# An antibody Fv against a DUF1330 domain-containing protein, replacement by replacement

The starting design was an antibody Fv modelled against a DUF1330 domain-containing protein from Chloroflexota.

Target: MPVYSISSIDVKDWEAYQKYMKLVPSVIKKFGGKYLVRGGEILSDSTSWKPKRVVILEFPTIKDMNNFRDSEDYKPVAEIRLKASESESFVVQGIN

Starting Fv: VH: QVQLVQSGAEVKKPGSSVKVSCKASGYTSSFYAISWVRQAPGQGLEYLGYILPYYVYTNYNEKFKGRVTITADKSTSTAYMELSSLRSEDTAVYYCARSVADGYGGQSLQVWGQGTMVTVSS VL: DVVMTQSPLSLPVTLGQPASISCRSSQSLVDSLDDTYLNWFQQRPGQSPRRLIYKGSNRDSGVPDRFSGSGSGTDFTLKISRVEAEDVGVYYCMQNFVDLPTFGQGTKLEIK

Here is the predicted structure of the unmutated complex.
């Protein structure tokens, strides 16, 4: 069953974050992930927490997402993101 | 659809400044980029810089050596480009252009304003 | 700075015939997903530029299918399969891979 990672990213260093944005897609694709939303325009927002840059990733299984997160390929790329931004995210199970 | 409407033509003397506005109409949000591009008469397009209003981030073409300032007022969905210490070679049409949030690339200039003619004459 | 070089700079074409415009970048515009950061714009006489093609080959909404973009790495081509009178104008390529974006010099398309 597919799973979805939903993130709100507060970018602090835009120049560094652009480097992350160029590097991470190939790692996501390697583990079967794809973007459903990649910083798309927020069309309405009634939340109290006010999401920033929104990214939604789809992976075929939770195992695929965990393999991506824990991969040696992702580690150096993730360090760029962590230095350039602050984020909040959660993972939900999709429907068949 | 978003439309970009720019302020009217201006005639300026050398050494003065000009401030061109670019107002988004239709649906708008703060998650976009506004770029400024100019075109001297009979010449090509020259990129001046851009602003990401949400991130309060600007980047400028070094050619202008601090003469250009790009700002935005999110409450009015309006961006501004100010060019100071004007010279005759700054005579050009100044365009604003909007990029949708950068999910598939940098500033791609999807929507353009109508242009603002700025004439610098001695 | 990424330098964008267009050829030809002037392109006279007979109505109904194909046209081809070349654009070369001083470095690769392709990222790790094989996305191409090359855009094509059309500027008709007296009008603002209009984006025709983004990501190298994707047509914008409302752009006729006689326009197509192709290319790889550093060499890109805009093709018009059958030139119509309304296609008169100046065509620009632009890279948006490296900050800041940069334009080619433009190609003036004219009807013979």
């Amino acid at each position: 069953m597919p799973v979805y990672s939903i993130s709100s990213i507060d970018v602090k260093d835009w120049e560094a974050y652009q480097k992350y944005m160029k590097l991470v897609p190939s790692v996501i694709k390697k583990f079967g992930g794809k973007y459903l939303v990649r910083g798309g325009e927020i069309l309405s927002d009634s939340t109290s927490w006010k999401p920033k840059r929104v990214v939604i990733l789809e992976f075929p299984t939770i195992k695929d997402m965990n393999n991506f997160r824990d991969s040696e390929d992702y580690k150096p790329v993730a360090e760029i993101r962590l230095k350039a931004s602050e984020s909040e995210s959660f993972v939900v199970q999709g429907i068949n | 659809q978003v439309q970009l409407v720019q302020s009217g033509a201006e005639v300026k003397k050398p050494g003065s400044s000009v401030k061109v506005s670019c107002k988004a109409s239709g649906y708008t949000s703060s998650f976009y980029a506004i770029s400024w591009v100019r075109q001297a008469p009979g010449q090509g397009l020259e990129y001046l810089g851009y602003i990401l209003p949400y991130y309060v981030y600007t980047n400028y073409n070094e050619k202008f050596k601090g003469r250009v300032t790009i700002t935005a007022d999110k409450s009015t969905s309006t961006a501004y480009m100010e060019l100071s210490s004007l010279r005759s070679e700054d005579t050009a049409v100044y365009y604003c252009a909007r990029s949708v949030a950068d999910g598939y690339g940098g500033q791609s200039l999807q929507v353009w304003g109508q242009g603002t003619m700025v004439t610098v004459s001695s | 700075d990424v330098v964008m070089t267009q050829s030809p700079l002037s392109l006279p074409v007979t109505l109904g015939q194909p046209a081809s415009i070349s654009c070369r970048s001083s470095q690769s515009l392709v990222d790790s997903l094989d996305d191409t950061y090359l855009n094509w714009f059309q500027q008709r006489p007296g009008q603002s530029p209009r984006r025709l093609i983004y990501k190298g080959s994707n047509r914008d909404s409302g752009v006729p299918d006689r326009f197509s973009g192709s290319g790889s790495g550093t060499d890109f081509t805009l093709k018009i399969s059958r030139v119509e009178a309304e296609d008169v104008g100046v065509y620009y390529c632009m890279q948006n891979f490296v900050d800041l974006p940069t334009f080619g010099q433009g190609t003036k398309l004219e009807i013979k």

All structures and binding outcomes here are computed predictions, with no affinity measurements behind them. Residues are numbered sequentially along each chain, not by an antibody convention.

CDR-H1 sat over a target loop, with heavy Y27, S29 and F31 sharing target E41, I42, L43 and K52. In CDR-H2, heavy L52, Y55 and Y57 gathered around the target's helical W14, while heavy Y54 met target K52. From CDR-H3, heavy R98 formed a salt bridge with target E41, and the backbone of heavy G103 hydrogen-bonded to target R38. Light S32, L33, Y37 and F97 covered a patch comprising target K22, P25 and K29.

Each step modified the incumbent, meaning the best design so far, and was compared with it.

## Step 1: Heavy L52->V and Y55->W

Heavy L52->V with heavy Y55->W reduced predicted binding. Both original side chains had rested against target W14, and the tyrosine also reached target V11. The variant could not be placed reliably. Shrinking one neighbour of the tryptophan while enlarging another may have spoiled the fit, and the starting design stayed.

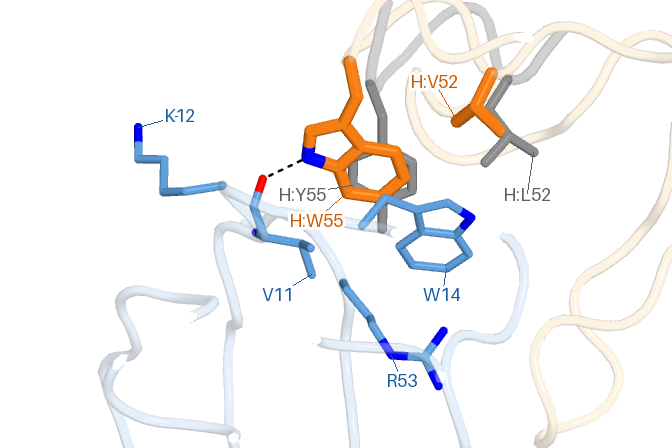
Heavy Y55->W and L52->V beside target V11, K12, W14 and R53, with old side chains gray, new ones orange and target residues blue. The close-ups each come from a single predicted structure, whose polar contacts are dashed; only those that persist from model to model count as bonds in the text.

## Step 2: Heavy L52->W and Y57->R

The pair heavy L52->W and heavy Y57->R was predicted to destabilize the complex and was dropped. Again two partners of target W14 changed together, and no dependable pose emerged. A bulky indole might have crowded the site, or arginine might have substituted poorly for an aromatic ring.

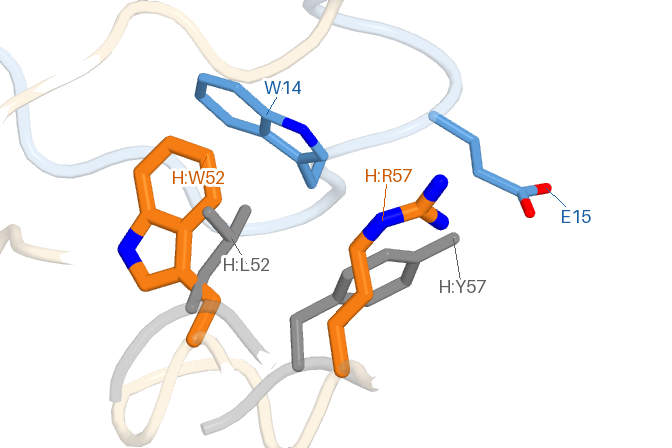
Heavy Y57->R and L52->W near target W14 and E15.

## Step 3: Light L33->F

Light L33->F left predicted binding essentially unchanged. Phenylalanine kept leucine's contacts with target P25 and K29 and added target Y35. The heavy chain gained some contacts and lost others, including those of heavy F31 with target I42 and K52. These shifts may have cancelled out, and leucine was retained.

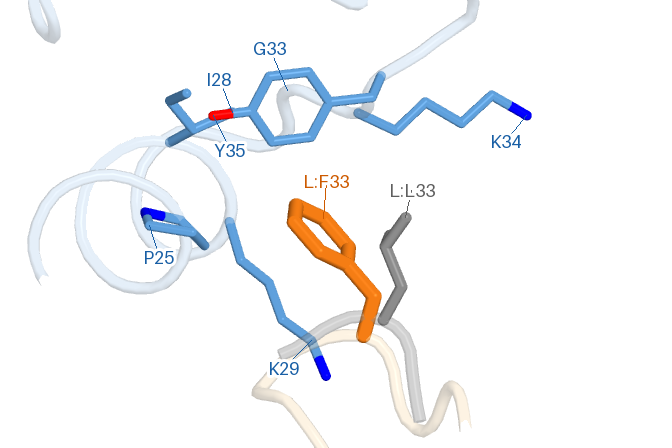
Light L33->F near target P25, K29 and Y35, with the old binder superposed on the new pose.

## Step 4: Heavy Y57->M and light S32->G

Combining heavy Y57->M with light S32->G was predicted to impair binding, so neither was kept. The tyrosine had lain against target W14, and the serine had hydrogen-bonded to the backbone of target K22. With the variant's placement uncertain, lost aromatic packing and a more flexible CDR-L1 were only possible explanations.

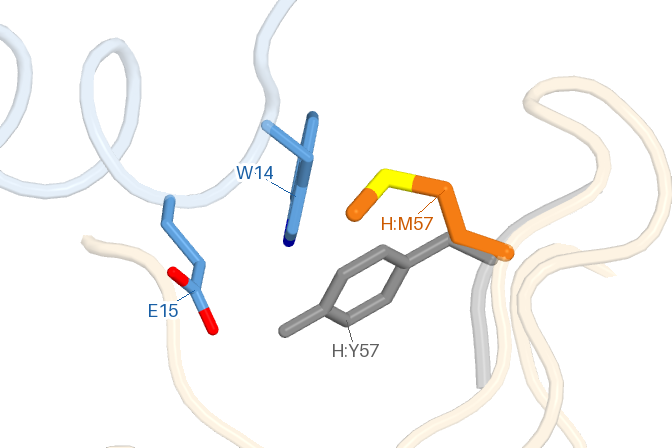
Heavy Y57->M beside target W14 and E15, with the variant superposed on the earlier pose.

## Step 5: Heavy Y54->E and R98->F

Predicted binding was reduced by heavy Y54->E together with heavy R98->F. The tyrosine had both hydrogen-bonded to and leaned on target K52, while the arginine had paired with target E41. Glutamate could in principle attract the lysine, but phenylalanine cannot make a salt bridge. No trustworthy pose showed which change mattered, and the incumbent stood.

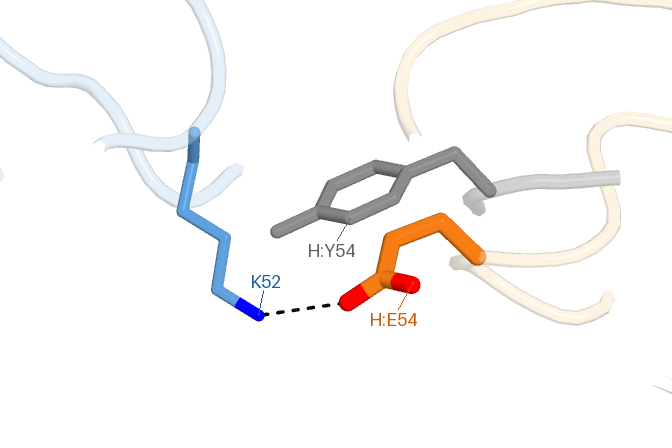
Heavy Y54->E next to target K52.

## Step 6: Heavy L52->I and light S32->V

With heavy L52->I and light S32->V, predicted binding improved, and this variant became the incumbent. Isoleucine preserved the contact with target W14. Valine gave up serine's hydrogen bond to the target K22 backbone, settled against target P25 and S26, and hydrogen-bonded through its own backbone to target K29.

A small nonpolar group plausibly suited that helical surface, although the two replacements were not separated. The gain came despite heavy F31 losing target I42 and heavy G103 losing a hydrogen bond to target R38.

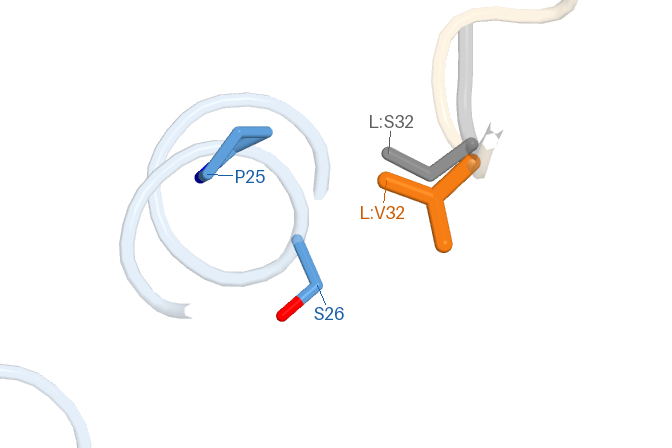
Light S32->V beside target P25 and S26, with the old binder superposed on the new pose.

## Step 7: Heavy Y27->D and Y104->V

Heavy Y27->D plus heavy Y104->V was predicted to destabilize the complex severely and was discarded. In the incumbent, heavy Y27 lay along target I42 and L43 and hydrogen-bonded to the I42 backbone, while heavy Y104 covered target M21 and R38. The variant found no convincing pose. Its shorter side chains probably could not cover the same surfaces.

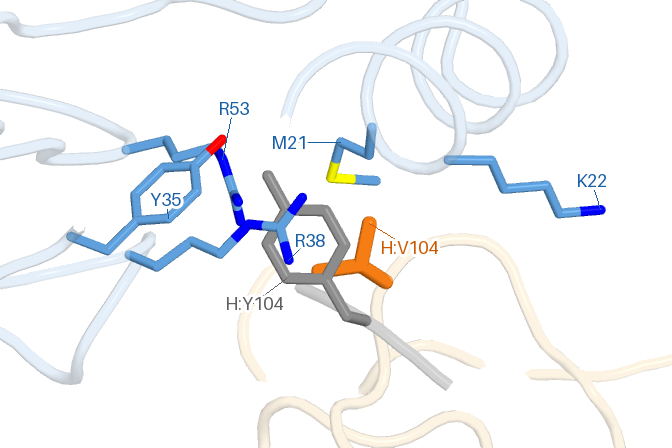
Heavy Y104->V among target M21, K22, Y35, R38 and R53.

## Step 8: Light L33->Y

The single replacement light L33->Y reduced predicted binding, so leucine remained. Tyrosine kept the incumbent's contacts with target P25 and Y35, added target K29, and hydrogen-bonded to the backbones of target P25 and K29. These extra contacts did not explain the decline. Since phenylalanine had been tolerated in the starting design, the cost of burying a hydroxyl was one possibility.

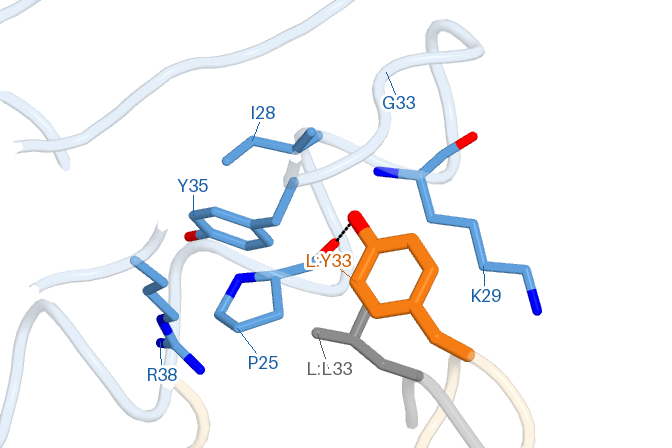
Light L33->Y near target P25, I28, K29 and Y35.

## Step 9: Heavy S29->R and F31->P

Together, heavy S29->R and heavy F31->P were predicted to stabilize the complex, and both were carried forward. Serine had touched target E41. Arginine instead stretched across target I42, D45 and K50, forming a salt bridge with D45 and hydrogen bonds to the backbones of target K50 and P51. Proline only grazed target K52, where phenylalanine had rested.

Meanwhile, heavy S30 met target E41 and took over the hydrogen bond to the target I42 backbone from heavy Y27. The salt bridge was an attractive explanation, but proline may also have helped by shaping the loop.

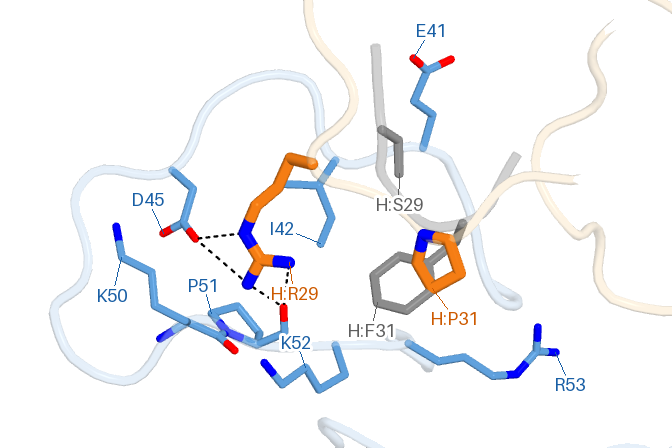
Heavy S29->R and F31->P with target E41, I42, D45, K50, P51 and K52.

## Step 10: Heavy G103->Y

Predicted binding was about the same after heavy G103->Y, and glycine stayed. It had made only glancing contact with target M21 and R38, and tyrosine likewise just brushed target R38, G39 and R53. There seemed to be room for a ring, but little for it to grip.

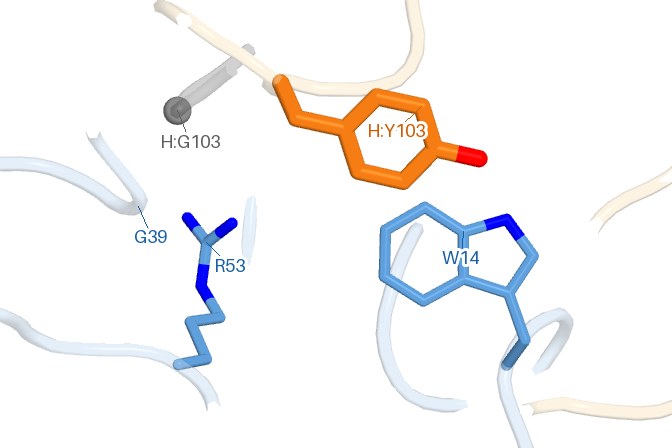
Heavy G103->Y near target W14, G39 and R53, with the old binder superposed on the new pose.

## Step 11: Heavy A101->P

Heavy A101->P was predicted to improve binding and joined the incumbent. Alanine had skimmed target G39 and R53, whereas proline sat against target W14. Heavy D102 also gained contact with target G39, and heavy P31 with target K52. Made alone, this replacement could be credited with the gain. Proline rings pack well against aromatic faces, and a stiffer CDR-H3 may have contributed.

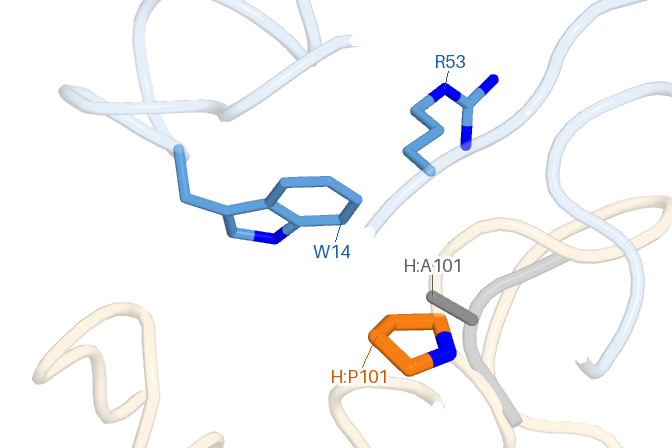
Heavy A101->P beside target W14 and R53.

## Step 12: Heavy V100->D and light V32->K

Predicted binding was sharply reduced by heavy V100->D with light V32->K, and both valines were retained. Heavy V100 had leaned on target E41, but aspartate held no lasting contact. Lysine lost light V32's packing against target P25 and its backbone hydrogen bond, scarcely reaching target S26 and K29. Each replacement put a charge near a like one, target E41 or K29, so repulsion may have compounded the lost packing.

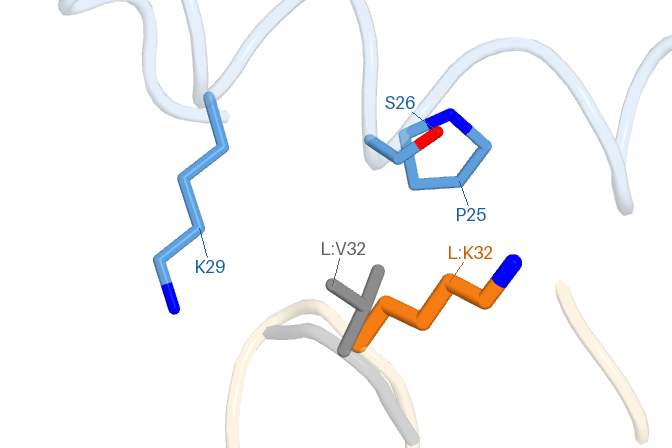
Light V32->K near target P25, S26 and K29.

## Step 13: Heavy Y55->F

Heavy Y55->F was predicted to impair binding greatly and was rejected. Phenylalanine contacted target V11 and W14 just as tyrosine had, and the other differences were confined to heavy R29. The hydroxyl evidently mattered to the prediction, but the contacts did not show why.

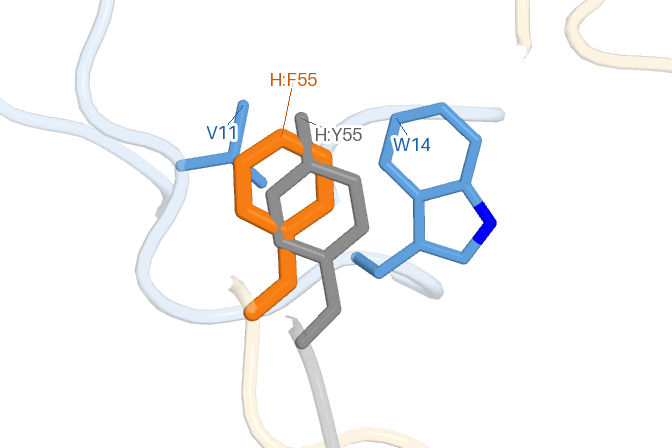
Heavy Y55->F beside target V11 and W14.

## Step 14: Light D34->G

Light D34->G made no appreciable difference to predicted binding and was not adopted. Neither aspartate nor glycine held a persistent contact with the target, which suggested a peripheral position. Changes elsewhere, such as heavy Y104 reaching target P25, brought no net benefit.

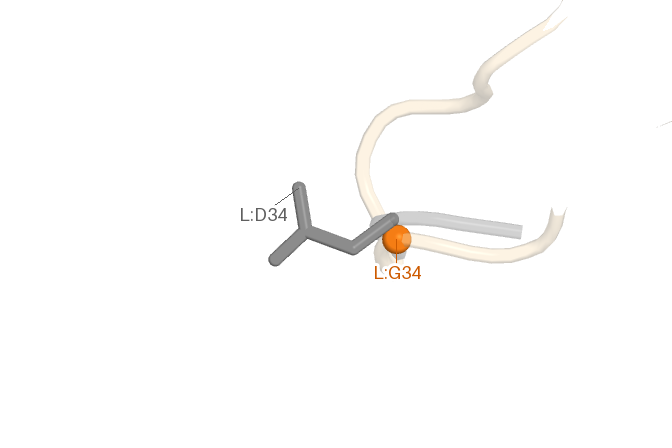
Light D34->G, with no target residue close enough to be drawn.

## Step 15: Heavy V100->N and G103->P

Heavy V100->N and heavy G103->P were jointly predicted to destabilize the complex markedly, leaving the incumbent in place. Asparagine kept only a trace of valine's contact with target E41. Proline engaged target R38 more closely than glycine had, but heavy P31 and Y54 lost their packing against target K52. As in step 12, a polar replacement for heavy V100 accompanied a large loss, although proline might also have strained the loop.

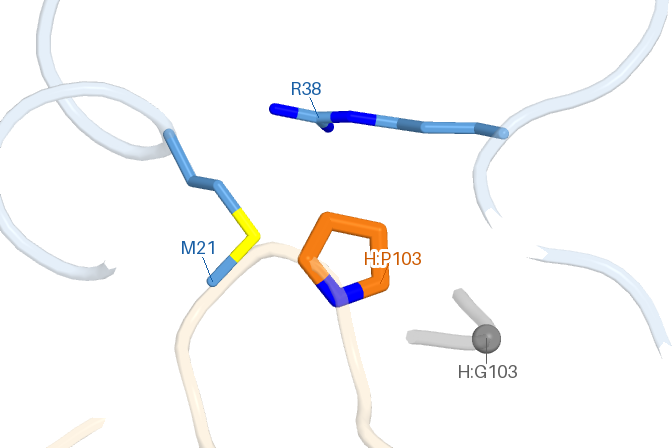
Heavy G103->P near target M21 and R38, with the old binder superposed on the new pose.

## Step 16: Heavy R29->K and Y54->A

Pairing heavy R29->K with heavy Y54->A reduced predicted binding, and neither was kept. Lysine lay against target I42 and S44 but, despite its charge, missed arginine's salt bridge to target D45. Alanine lost both the hydrogen bond that tyrosine now made to target D10 and its packing against target K52. Either loss could have been responsible.

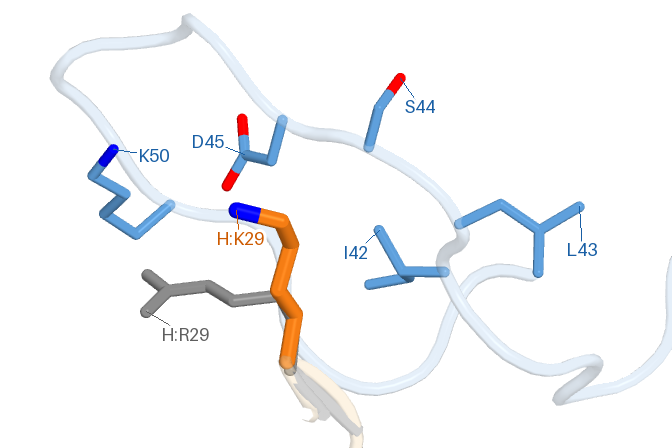
Heavy R29->K with target I42, L43, S44, D45 and K50.

## Step 17: Heavy Y27->V and Y57->H

Heavy Y27->V with heavy Y57->H was predicted to impair binding, and the incumbent held. Heavy Y27 had loosely bordered target I42 through D45, whereas valine made no consistent contact. Histidine preserved heavy Y57's contacts with target W14 and E15. Heavy T28 gained target E41, while heavy R29 lost target I42 and heavy P31 lost target K52. A shifted CDR-H1, or the smaller ring beside target W14, may have accounted for the decline.

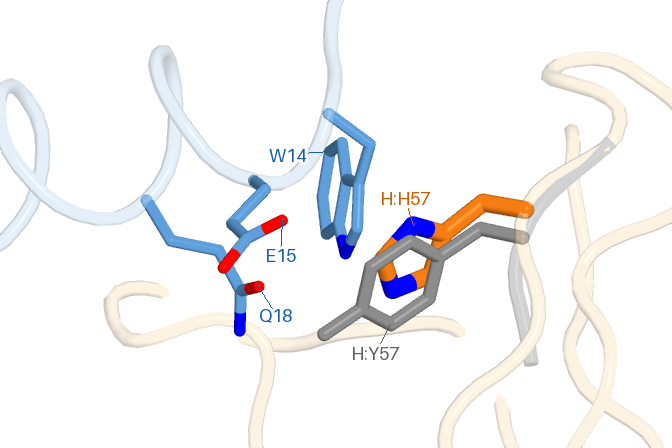
Heavy Y57->H beside target W14, E15 and Q18.

## The best design

The best design was the incumbent from step 11, carrying heavy S29->R, F31->P, L52->I and A101->P, along with light S32->V. Its predicted binding was greatly improved over the start, and its interface was modelled with confidence.

Final Fv: VH: QVQLVQSGAEVKKPGSSVKVSCKASGYTRSPYAISWVRQAPGQGLEYLGYIIPYYVYTNYNEKFKGRVTITADKSTSTAYMELSSLRSEDTAVYYCARSVPDGYGGQSLQVWGQGTMVTVSS VL: DVVMTQSPLSLPVTLGQPASISCRSSQSLVDVLDDTYLNWFQQRPGQSPRRLIYKGSNRDSGVPDRFSGSGSGTDFTLKISRVEAEDVGVYYCMQNFVDLPTFGQGTKLEIK

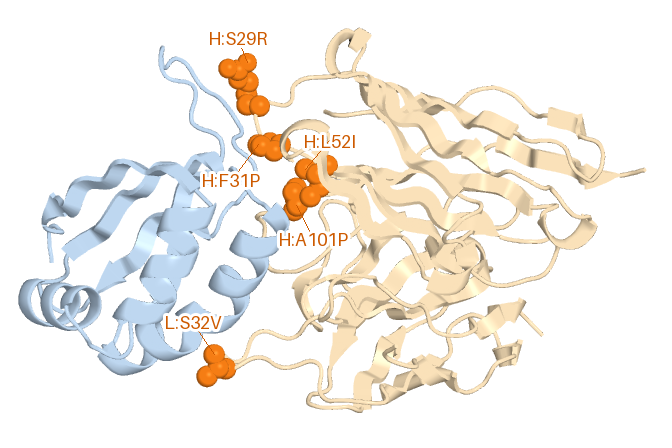
The whole final complex, with the target pale blue, the binder pale orange and side chains that differ from the start as orange spheres.

## What this target wants from a binder

Around target W14, the predictions favored aliphatic and aromatic packing from heavy I52, Y55, Y57 and P101. Single replacements gave the clearest evidence: proline was preferred to alanine at heavy 101, and tyrosine strongly preferred to phenylalanine at heavy 55.

At the target's charged loops, they favored arginine at heavy 29 reaching target D45, accompanied by proline at heavy 31. Target E41 was held by a salt bridge from heavy R98 and by packing from heavy S30 and V100, while heavy Y54 spanned target D10 and K52. On the helix bearing target P25, the favored side chains were nonpolar: valine at light 32, and leucine or phenylalanine at light 33. Apart from light 33, these preferences rested on paired replacements or on contacts alone, so they were less certain.

The predictions argued against tyrosine at light 33 and, with the same caution about pairs, against polar residues at heavy 100, lysine at light 32, and smaller substitutes for the interface tyrosines. Neither extra contacts nor a conservative-looking replacement ensured that predicted binding would be preserved.